The target was a secreted protein from Cyanophyceae.

Target sequence: MKLTNSVLAIALLSASFSVSLTARADTVNARCSVYPKGEDRASWNGSCTFSQRQGSVEIQLQNGKRYDLRPVGNRPNQYRDQNGRSAYREMDGDRQIYRLARESVYVTFDAPEENSGSPENSGGTQPSAGTPVSRLQDLVGARAGQAENAVKQRGYQFVKSSSEGNSVYSYWLEKRTNYCVTIRTEQGRYQSIVYAGGPFDCQN

Starting nanobody, numbered sequentially along the chain: DVQLVESGGGLVQPGGSLRLSCAASESTFSSDVMAWYRQGPGEQRELVAVISSVGSARYADSVKGRFTISRDNAKNMVYLLMSNLRPEDTAVYYCNRLAWGPWGQGTQVTVSS

Predicted structure:
Amino acid sequence: MKLTNSVLAIALLSASFSVSLTARADTVNARCSVYPKGEDRASWNGSCTFSQRQGSVEIQLQNGKRYDLRPVGNRPNQYRDQNGRSAYREMDGDRQIYRLARESVYVTFDAPEENSGSPENSGGTQPSAGTPVSRLQDLVGARAGQAENAVKQRGYQFVKSSSEGNSVYSYWLEKRTNYCVTIRTEQGRYQSIVYAGGPFDCQN
Amino acid sequence: DVQLVESGGGLVQPGGSLRLSCAASESTFSSDVMAWYRQGPGEQRELVAVISSVGSARYADSVKGRFTISRDNAKNMVYLLMSNLRPEDTAVYYCNRLAWGPWGQGTQVTVSS
Repeated sequence: MKLTNSVLAIALLSASFSVSLTARADTVNARCSVYPKGEDRASWNGSCTFSQRQGSVEIQLQNGKRYDLRPVGNRPNQYRDQNGRSAYREMDGDRQIYRLARESVYVTFDAPEENSGSPENSGGTQPSAGTPVSRLQDLVGARAGQAENAVKQRGYQFVKSSSEGNSVYSYWLEKRTNYCVTIRTEQGRYQSIVYAGGPFDCQN
Repeated sequence: DVQLVESGGGLVQPGGSLRLSCAASESTFSSDVMAWYRQGPGEQRELVAVISSVGSARYADSVKGRFTISRDNAKNMVYLLMSNLRPEDTAVYYCNRLAWGPWGQGTQVTVSS
């Protein structure tokens, strides 16, 4: 059989559109501060991303932590967190304050941007925290028990995990680079696979 | 009562430009972060750009370098200038205070390939 079978192989290359073209979905950079309930000092400050999809707010901290807030009907400023607990947003000019069950998250869009112009131009380092791990993005949405072998086979070593609410955070060492990777799992499925901001989350 | 009115959408060829407008009926929006969102066919409504009360802008990665958000607080207007439009920019575009609940009708942008 001649070249006709080769044409079918070429047609299968249409999967190259993979629609995963926007692994960095429509999110914007912000600065975040986390205040434990009853505390007047932040437990964490740093860069974050902010997105809003069908009314739901997603806040992704550079340390790998994520807040998912679902709106309560059509009520402005009222949300449920990923554990179903009540959450409330306050609008304070250029600040958004999300008051959650155990902490408040301040989101600011008017803070000066970091000098994000060229860390790679000035000396090339590991990816910024929160950057999607391109080699693993096809595993987002997969069942964690089924995806774990693929993660290992692609050169990642499990280090540790921790649970926060309905999320399980697993930390993996990318063997080729020694970069730390955070995988967030919810309801048994991988929800995000990103680089951590440094090696600390991959240390026992 | 309509509190936000989006306009300026239309049909445009790839590589073309459009300027969207958002008119607010109340001056209280001049003190808040304003945003543009879009919802493509079969997709979720997603954040595109934000602008602070003093004009500082941030963009989603998918539109950086092609879209420009601006505001005129004296007129209670927010704009989105879209350049180098692509078929994947086809969507209904919405304006709102960032993370506010109620939505307007939006304005349709269609980029035909």

Every structure and every effect on binding described here was computed, and none was measured.

## Design 1: R58, L98 and W100

The first design combined R58→K, L98→N and W100→V. In CDR2, R58 had packed against target V28 and E113 and hydrogen-bonded to the backbone of N29 and A111. In CDR3, L98 had rested on target F50, Q96 and F109, its backbone bonded to R89, while W100 lay against target P76 and M91.

The substitutions left the binder's predicted hold looser than at baseline, and no reliable pose emerged. Losing a guanidinium group and much hydrophobic surface at once could explain this, though no single change could be blamed.

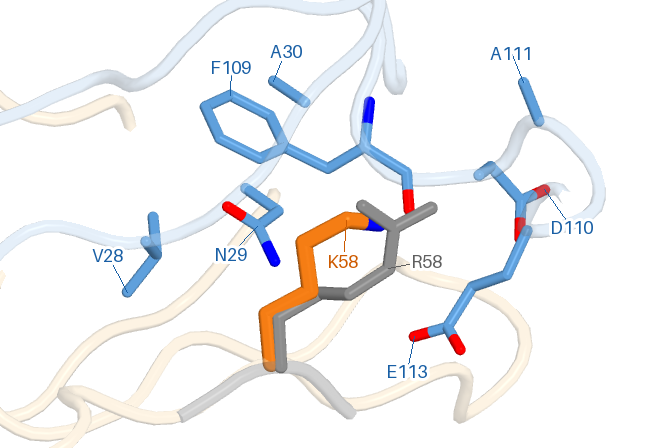
R58→K overlaid on the baseline pose near target V28, N29, A111 and E113, with the old side chain gray, the new one orange and target residues blue. Here and below, any dashes link polar atoms that lie close in one sampled model; the text goes by what most predictions agree on, which may be fewer bonds.

## Design 2: D32, S53 and A99

Next came D32→K, S53→I and A99→R. D32 in CDR1 had touched target M91, S53 in CDR2 had hydrogen-bonded to target D94, and the backbone of A99 in CDR3 had bonded to target Q52, Y79 and R89.

Predicted binding was worse than the baseline's, and the binder's placement was uncertain. Isoleucine had no hydroxyl to offer D94, and arginine may have been too bulky and too positive beside target R89.

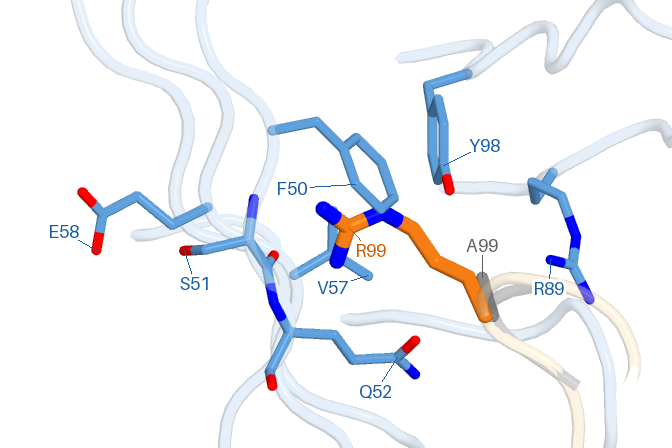
A99→R overlaid on the baseline pose near target F50, Q52 and R89.

## Design 3: S52

S52→K was made alone, at a CDR2 serine that had packed against target D110.

Owing to this substitution, the modelled complex weakened and lost its well-defined pose. A lysine beside an aspartate might have formed a salt bridge, but I suspect the site lacked room for so long a side chain.

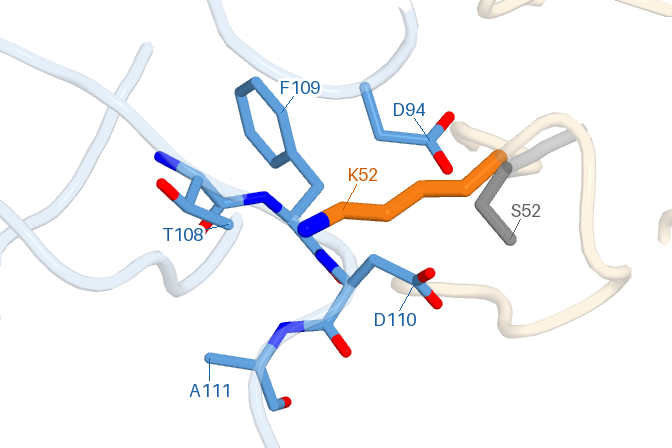
S52→K overlaid on the baseline pose near target D94, F109 and D110.

## Design 4: S52, S53 and R97

This design carried S52→Y, S53→N and R97→I. The serines had met target D110 and D94, respectively, and R97 in CDR3 had leaned on target M91.

According to the structural model, the trio decreased binding, leaving no dependable pose. Enlarging both serines may have crowded the target's acidic loops, although the loss of R97 could also have mattered.

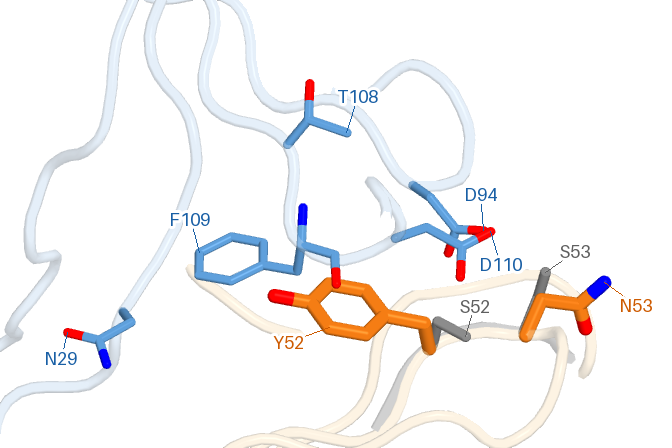
S52→Y and S53→N overlaid on the baseline pose near target D94, F109 and D110.

## Design 5: S31, R58 and L98

Here S31→T accompanied R58→L and L98→P. S31 in CDR1 had only grazed target G93, whereas R58 had bonded to the backbone of target N29 and A111, and L98 had packed on target F50, Q96 and F109.

The predicted grip was looser than the baseline's, with no convincing arrangement of the chains. Leucine could not reproduce arginine's hydrogen bonds, and proline, lacking an amide hydrogen, may have distorted CDR3.

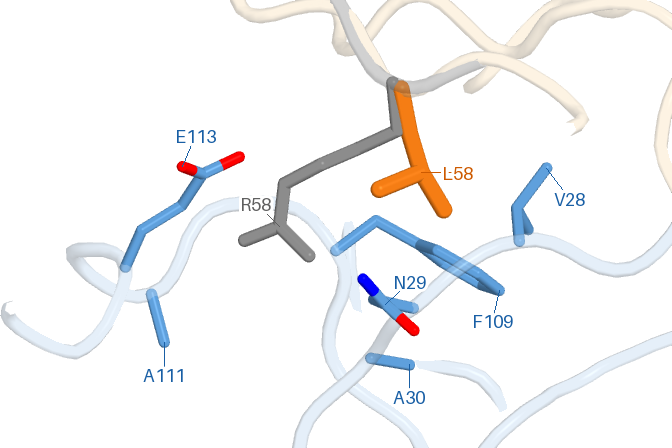
R58→L overlaid on the baseline pose near target V28, N29, A111 and E113.

## Design 6: V33, S52 and L98

The substitutions were V33→P, S52→V and L98→F. V33 in CDR1 had packed on target D94 and F109, S52 on target D110, and L98 on the target patch around F50.

Binding was computed to fall below the baseline's, and the pose was unresolved. Phenylalanine preserved hydrophobicity but may have fitted poorly; the proline or the lost serine hydroxyl could equally have been responsible.

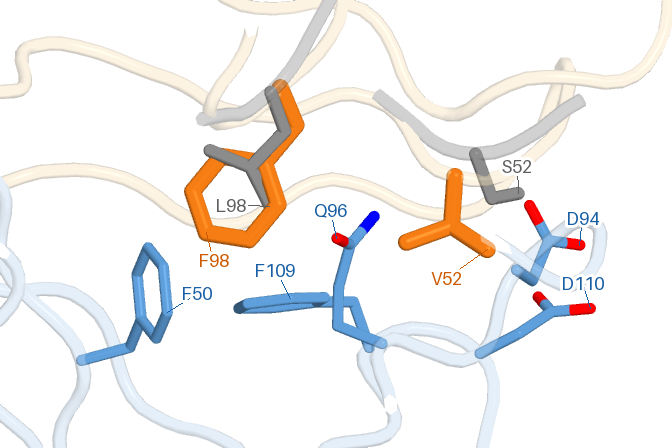
L98→F and S52→V overlaid on the baseline pose near target F50, Q96, F109 and D110.

## Design 7: S31, D32 and G101

This design brought together S31→K, D32→I and G101→D. S31 had brushed target G93, D32 had packed on target M91, and G101 in CDR3 had made no consistent contact.

With these substitutions the predicted complex strengthened, and it became the baseline. I32 packed on target M91 and G93, while K31 lightly touched target G93 and D94, and D101 skimmed target N74 and P76. The backbone of binder V33 gained a hydrogen bond to target D94, and binder W100 met target G55. Backbone bonding to target R89 shifted from binder L98 and A99 to R97.

Isoleucine plausibly suited the methionine better than aspartate had, and lysine complemented the nearby negative charge, but their contributions were not separated.

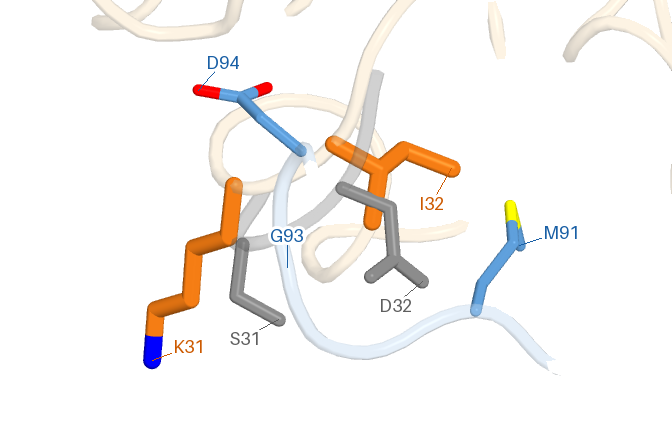
D32→I and S31→K beside target M91, G93 and D94.

## Design 8: V33, Y59 and L98

V33→L, Y59→F and L98→G were made on the new baseline. The V33 backbone had bonded to target D94, and Y59 in CDR2 had glanced off target T27, V28 and E113. L98 still packed on target F50, Q96 and F109, its backbone now bonded to Q52.

The model indicated a large decrease in binding and gave no trustworthy pose. Glycine seemed the likeliest culprit, since it removed the leucine's packing and made the loop more flexible.

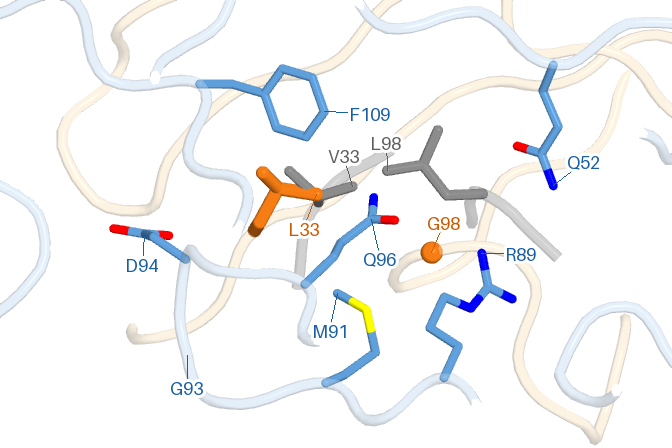
L98→G and V33→L with target Q52, D94, Q96 and F109.

## Design 9: S52, S56 and Y59

S52→R, S56→A and Y59→D all fell in CDR2. S52 had lightly contacted target D94, F109 and D110, S56 had packed on target D110 and bonded to its backbone, and Y59 had grazed target T27, V28 and E113.

The modelled hold became much looser than at baseline, without a settled pose. Arginine may have crowded position 52, alanine lacked the S56 hydroxyl, and the new aspartate risked repelling target E113.

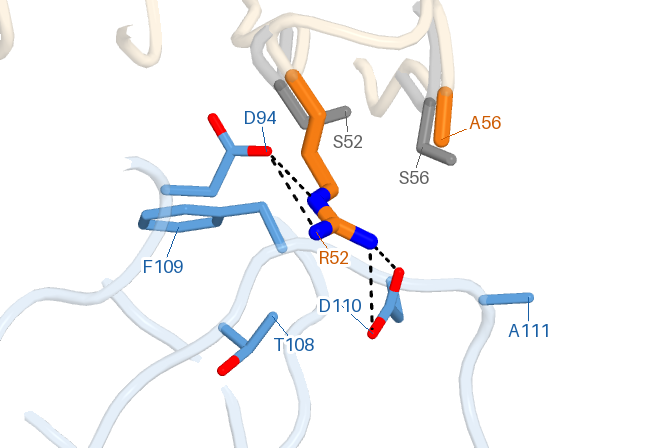
S52→R and S56→A with target D94, F109 and D110.

## Design 10: S56, L98 and A99

This design introduced S56→R, L98→R and A99→V. S56 had engaged target D110, L98 had covered target F50 and F109, and A99 had only brushed target Q52, P76 and R89.

Predicted binding was far worse than the baseline's, and the binder could not be placed reliably. Arginine at 98 would have put a charge against an aromatic patch near target R89, a plausible cost among several.

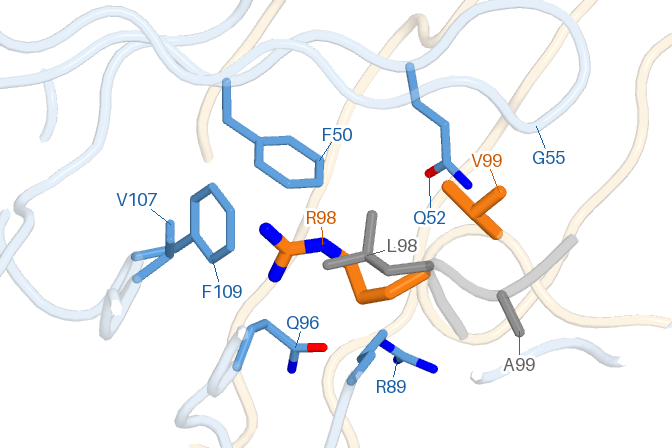
L98→R and A99→V overlaid on the baseline pose near target F50, Q52, R89 and F109.

## Design 11: V50, S52 and D101

V50→A came with S52→F and D101→E. V50 in CDR2 had packed on target V28 and F109. S52 had made slight contact around target D110, as had D101 with target N74 and P76.

Owing to these changes, the computed complex weakened sharply and had no clear geometry. Trimming V50 probably sacrificed hydrophobic packing, while phenylalanine again put bulk at position 52.

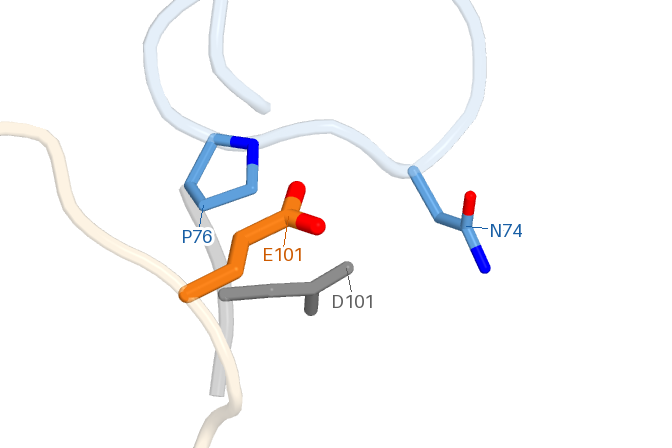
D101→E overlaid on the baseline pose near target N74 and P76.

## Design 12: V33, V54 and L98

The substitutions were V33→I, V54→P and L98→I. Target D94 had bonded to the V33 backbone and been grazed by V54 in CDR2, and L98 had sat on target F50, Q96 and F109.

According to the model, binding decreased greatly, and no credible pose remained. The isoleucines looked conservative, but branching nearer the backbone may have spoiled the fit at 98, or proline may have bent CDR2.

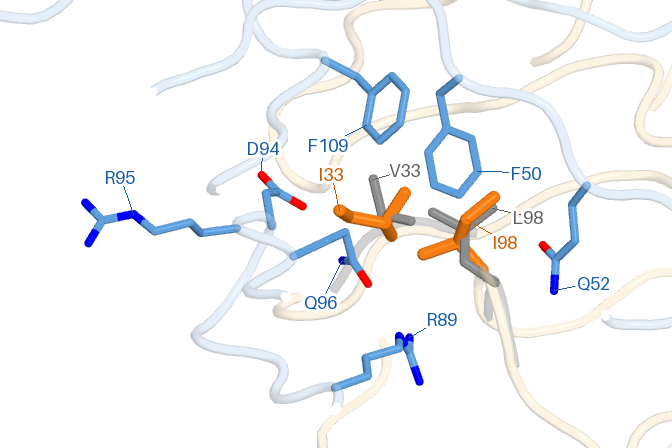
L98→I and V33→I overlaid on the baseline pose near target F50, D94, Q96 and F109.

## Design 13: L98

L98→S alone replaced the leucine that had packed on target F50, Q96 and F109 and made a backbone bond to Q52.

It left the predicted hold far looser than the baseline's, with the pose undetermined. Serine could still offer the same backbone groups, so the leucine side chain itself appeared essential, probably for covering the target's phenylalanines.

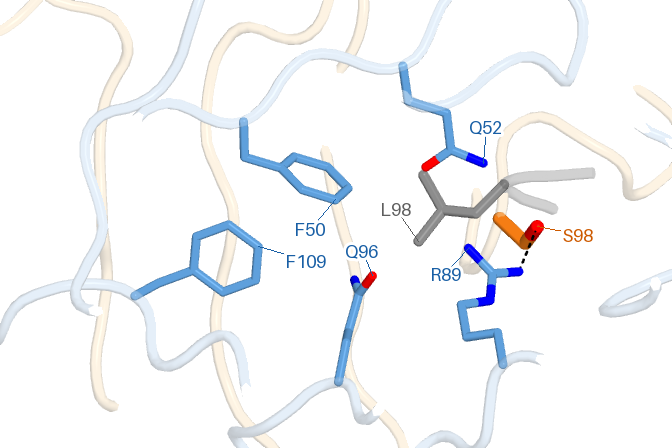
L98→S with target F50, Q96 and F109.

## Design 14: V54

V54→R changed a single CDR2 residue that had made only slight contact with target D94.

Predicted binding was far better than the baseline's, and this design took its place. R54 itself still only grazed target D94. Elsewhere, binder S52 gained a hydrogen bond to target D110 and framework S62 gained one to target D26, while binder E46 stopped packing against D26.

A positive charge near the acidic loops may have helped, as may easing the E46 contact with a like charge. The arginine's own contacts did not explain so large a gain.

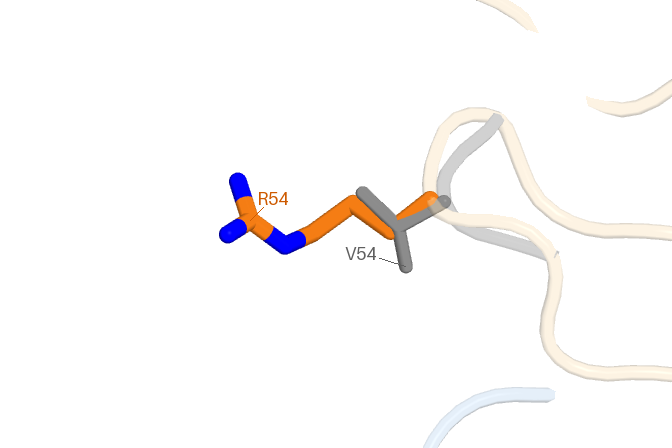
V54→R, with no target residue near enough to be drawn.

## Design 15: V50, S53 and R97

V50→L, S53→F and R97→K were added to the R54 baseline. V50 had packed on target F109, S53 had bonded to target D94 through side chain and backbone, and the R97 backbone had bonded to target R89.

With these substitutions the modelled complex weakened, though it kept a pose. L50 still met target F109. F53 packed on target D94 and retained only the backbone bond, while K97 lay on target M91 without the bond to R89. Binder S52 now packed on D94, but binder V33 lost its bond there. The new packing apparently did not repay the lost hydrogen bonds.

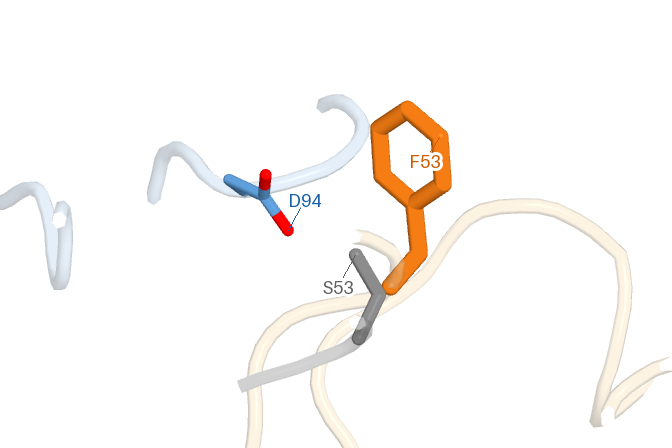
S53→F beside target D94.

## Design 16: I32, L98 and A99

This design carried I32→L, L98→I and A99→L. In the baseline, I32 had lightly touched target M91, G93 and D94, and A99 had skimmed target Q52, N77 and R89. L98 had kept its usual packing, with its backbone bonded to target R89.

The model showed a steep decrease in binding and no secure pose. Position 98 may have needed leucine's particular shape, though enlarging A99 could also have crowded CDR3.

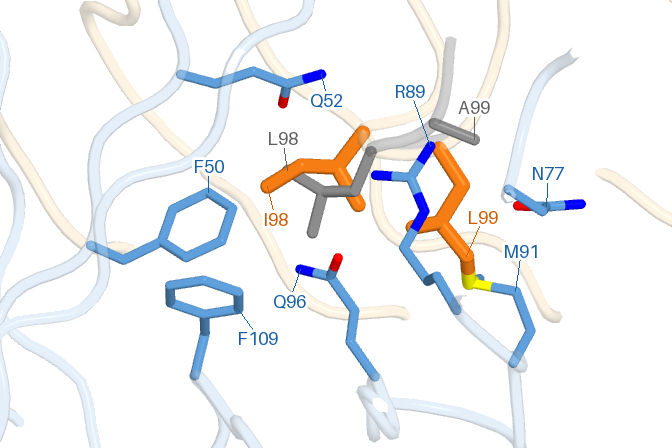
L98→I and A99→L with target F50, Q52, R89 and F109.

## Design 17: I32, S52 and L98

I32→L was combined with S52→N and L98→N. I32 had brushed the target around M91, S52 had hydrogen-bonded to target D110, and L98 had packed on target F50, Q96 and F109.

The predicted hold was much looser than at baseline, and the pose was again ambiguous. Asparagine was probably too polar to replace the leucine and may have been too large to mimic the serine.

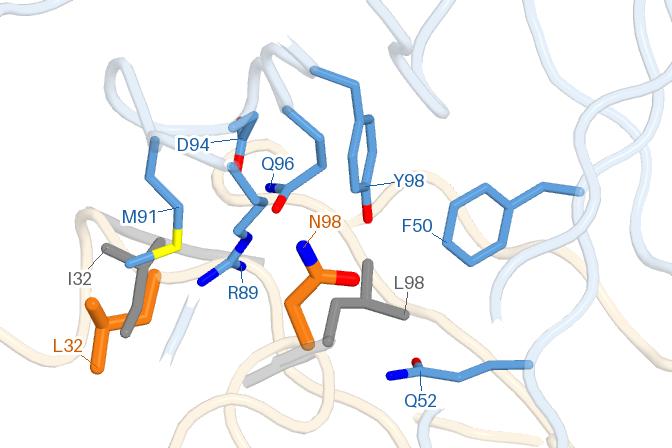
L98→N and I32→L overlaid on the baseline pose near target F50, M91 and Q96.

## What the predictions favored

Design 14 was the best overall, carrying S31→K, D32→I, V54→R and G101→D. Its predicted binding was far better than the starting nanobody's, although the interface was modelled with only moderate confidence.

Final sequence: DVQLVESGGGLVQPGGSLRLSCAASESTFSKIVMAWYRQGPGEQRELVAVISSRGSARYADSVKGRFTISRDNAKNMVYLLMSNLRPEDTAVYYCNRLAWDPWGQGTQVTVSS

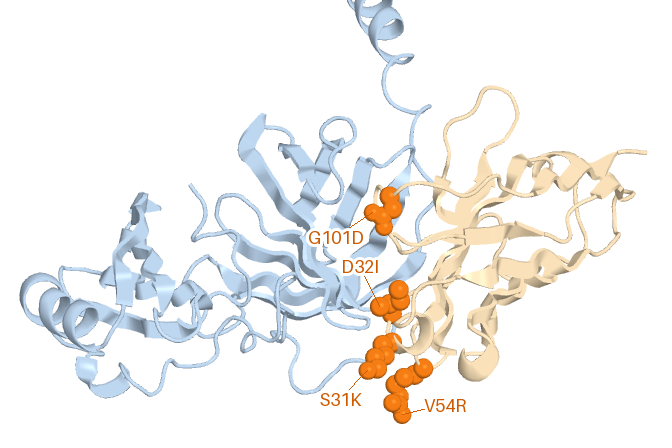
The whole final complex, with the target pale blue, the binder pale orange and the side chains that differ from the start as orange spheres.

The predictions favored leucine at binder position 98, against target F50, Q96 and F109, with V50 also covering F109. They favored serines at 52, 53 and 56, where small hydroxyl-bearing side chains could bond to target D110, D94 and the F109 backbone. Binder R58 also bonded to that backbone, W100 packed on target Q54, G55 and P71, and the backbones of V33 and R97 engaged target D94 and R89.

The framework carried much of the modelled interface and was never varied. Binder R45 and L47 paired backbone to backbone with target Q54 and Q52, Y37 bonded to Q52, E46 formed a salt bridge with target R53, and S62 bonded to target D26.

The predicted gains came at the margins, from arginine at 54 near target D94 and from K31, I32 and D101 as a group. The predictions argued against replacing L98 or enlarging S52, each supported by a lone substitution. More tentatively, they disfavored added bulk at 33, 53 or 99 and the loss of R58, changes that were only ever tested alongside others.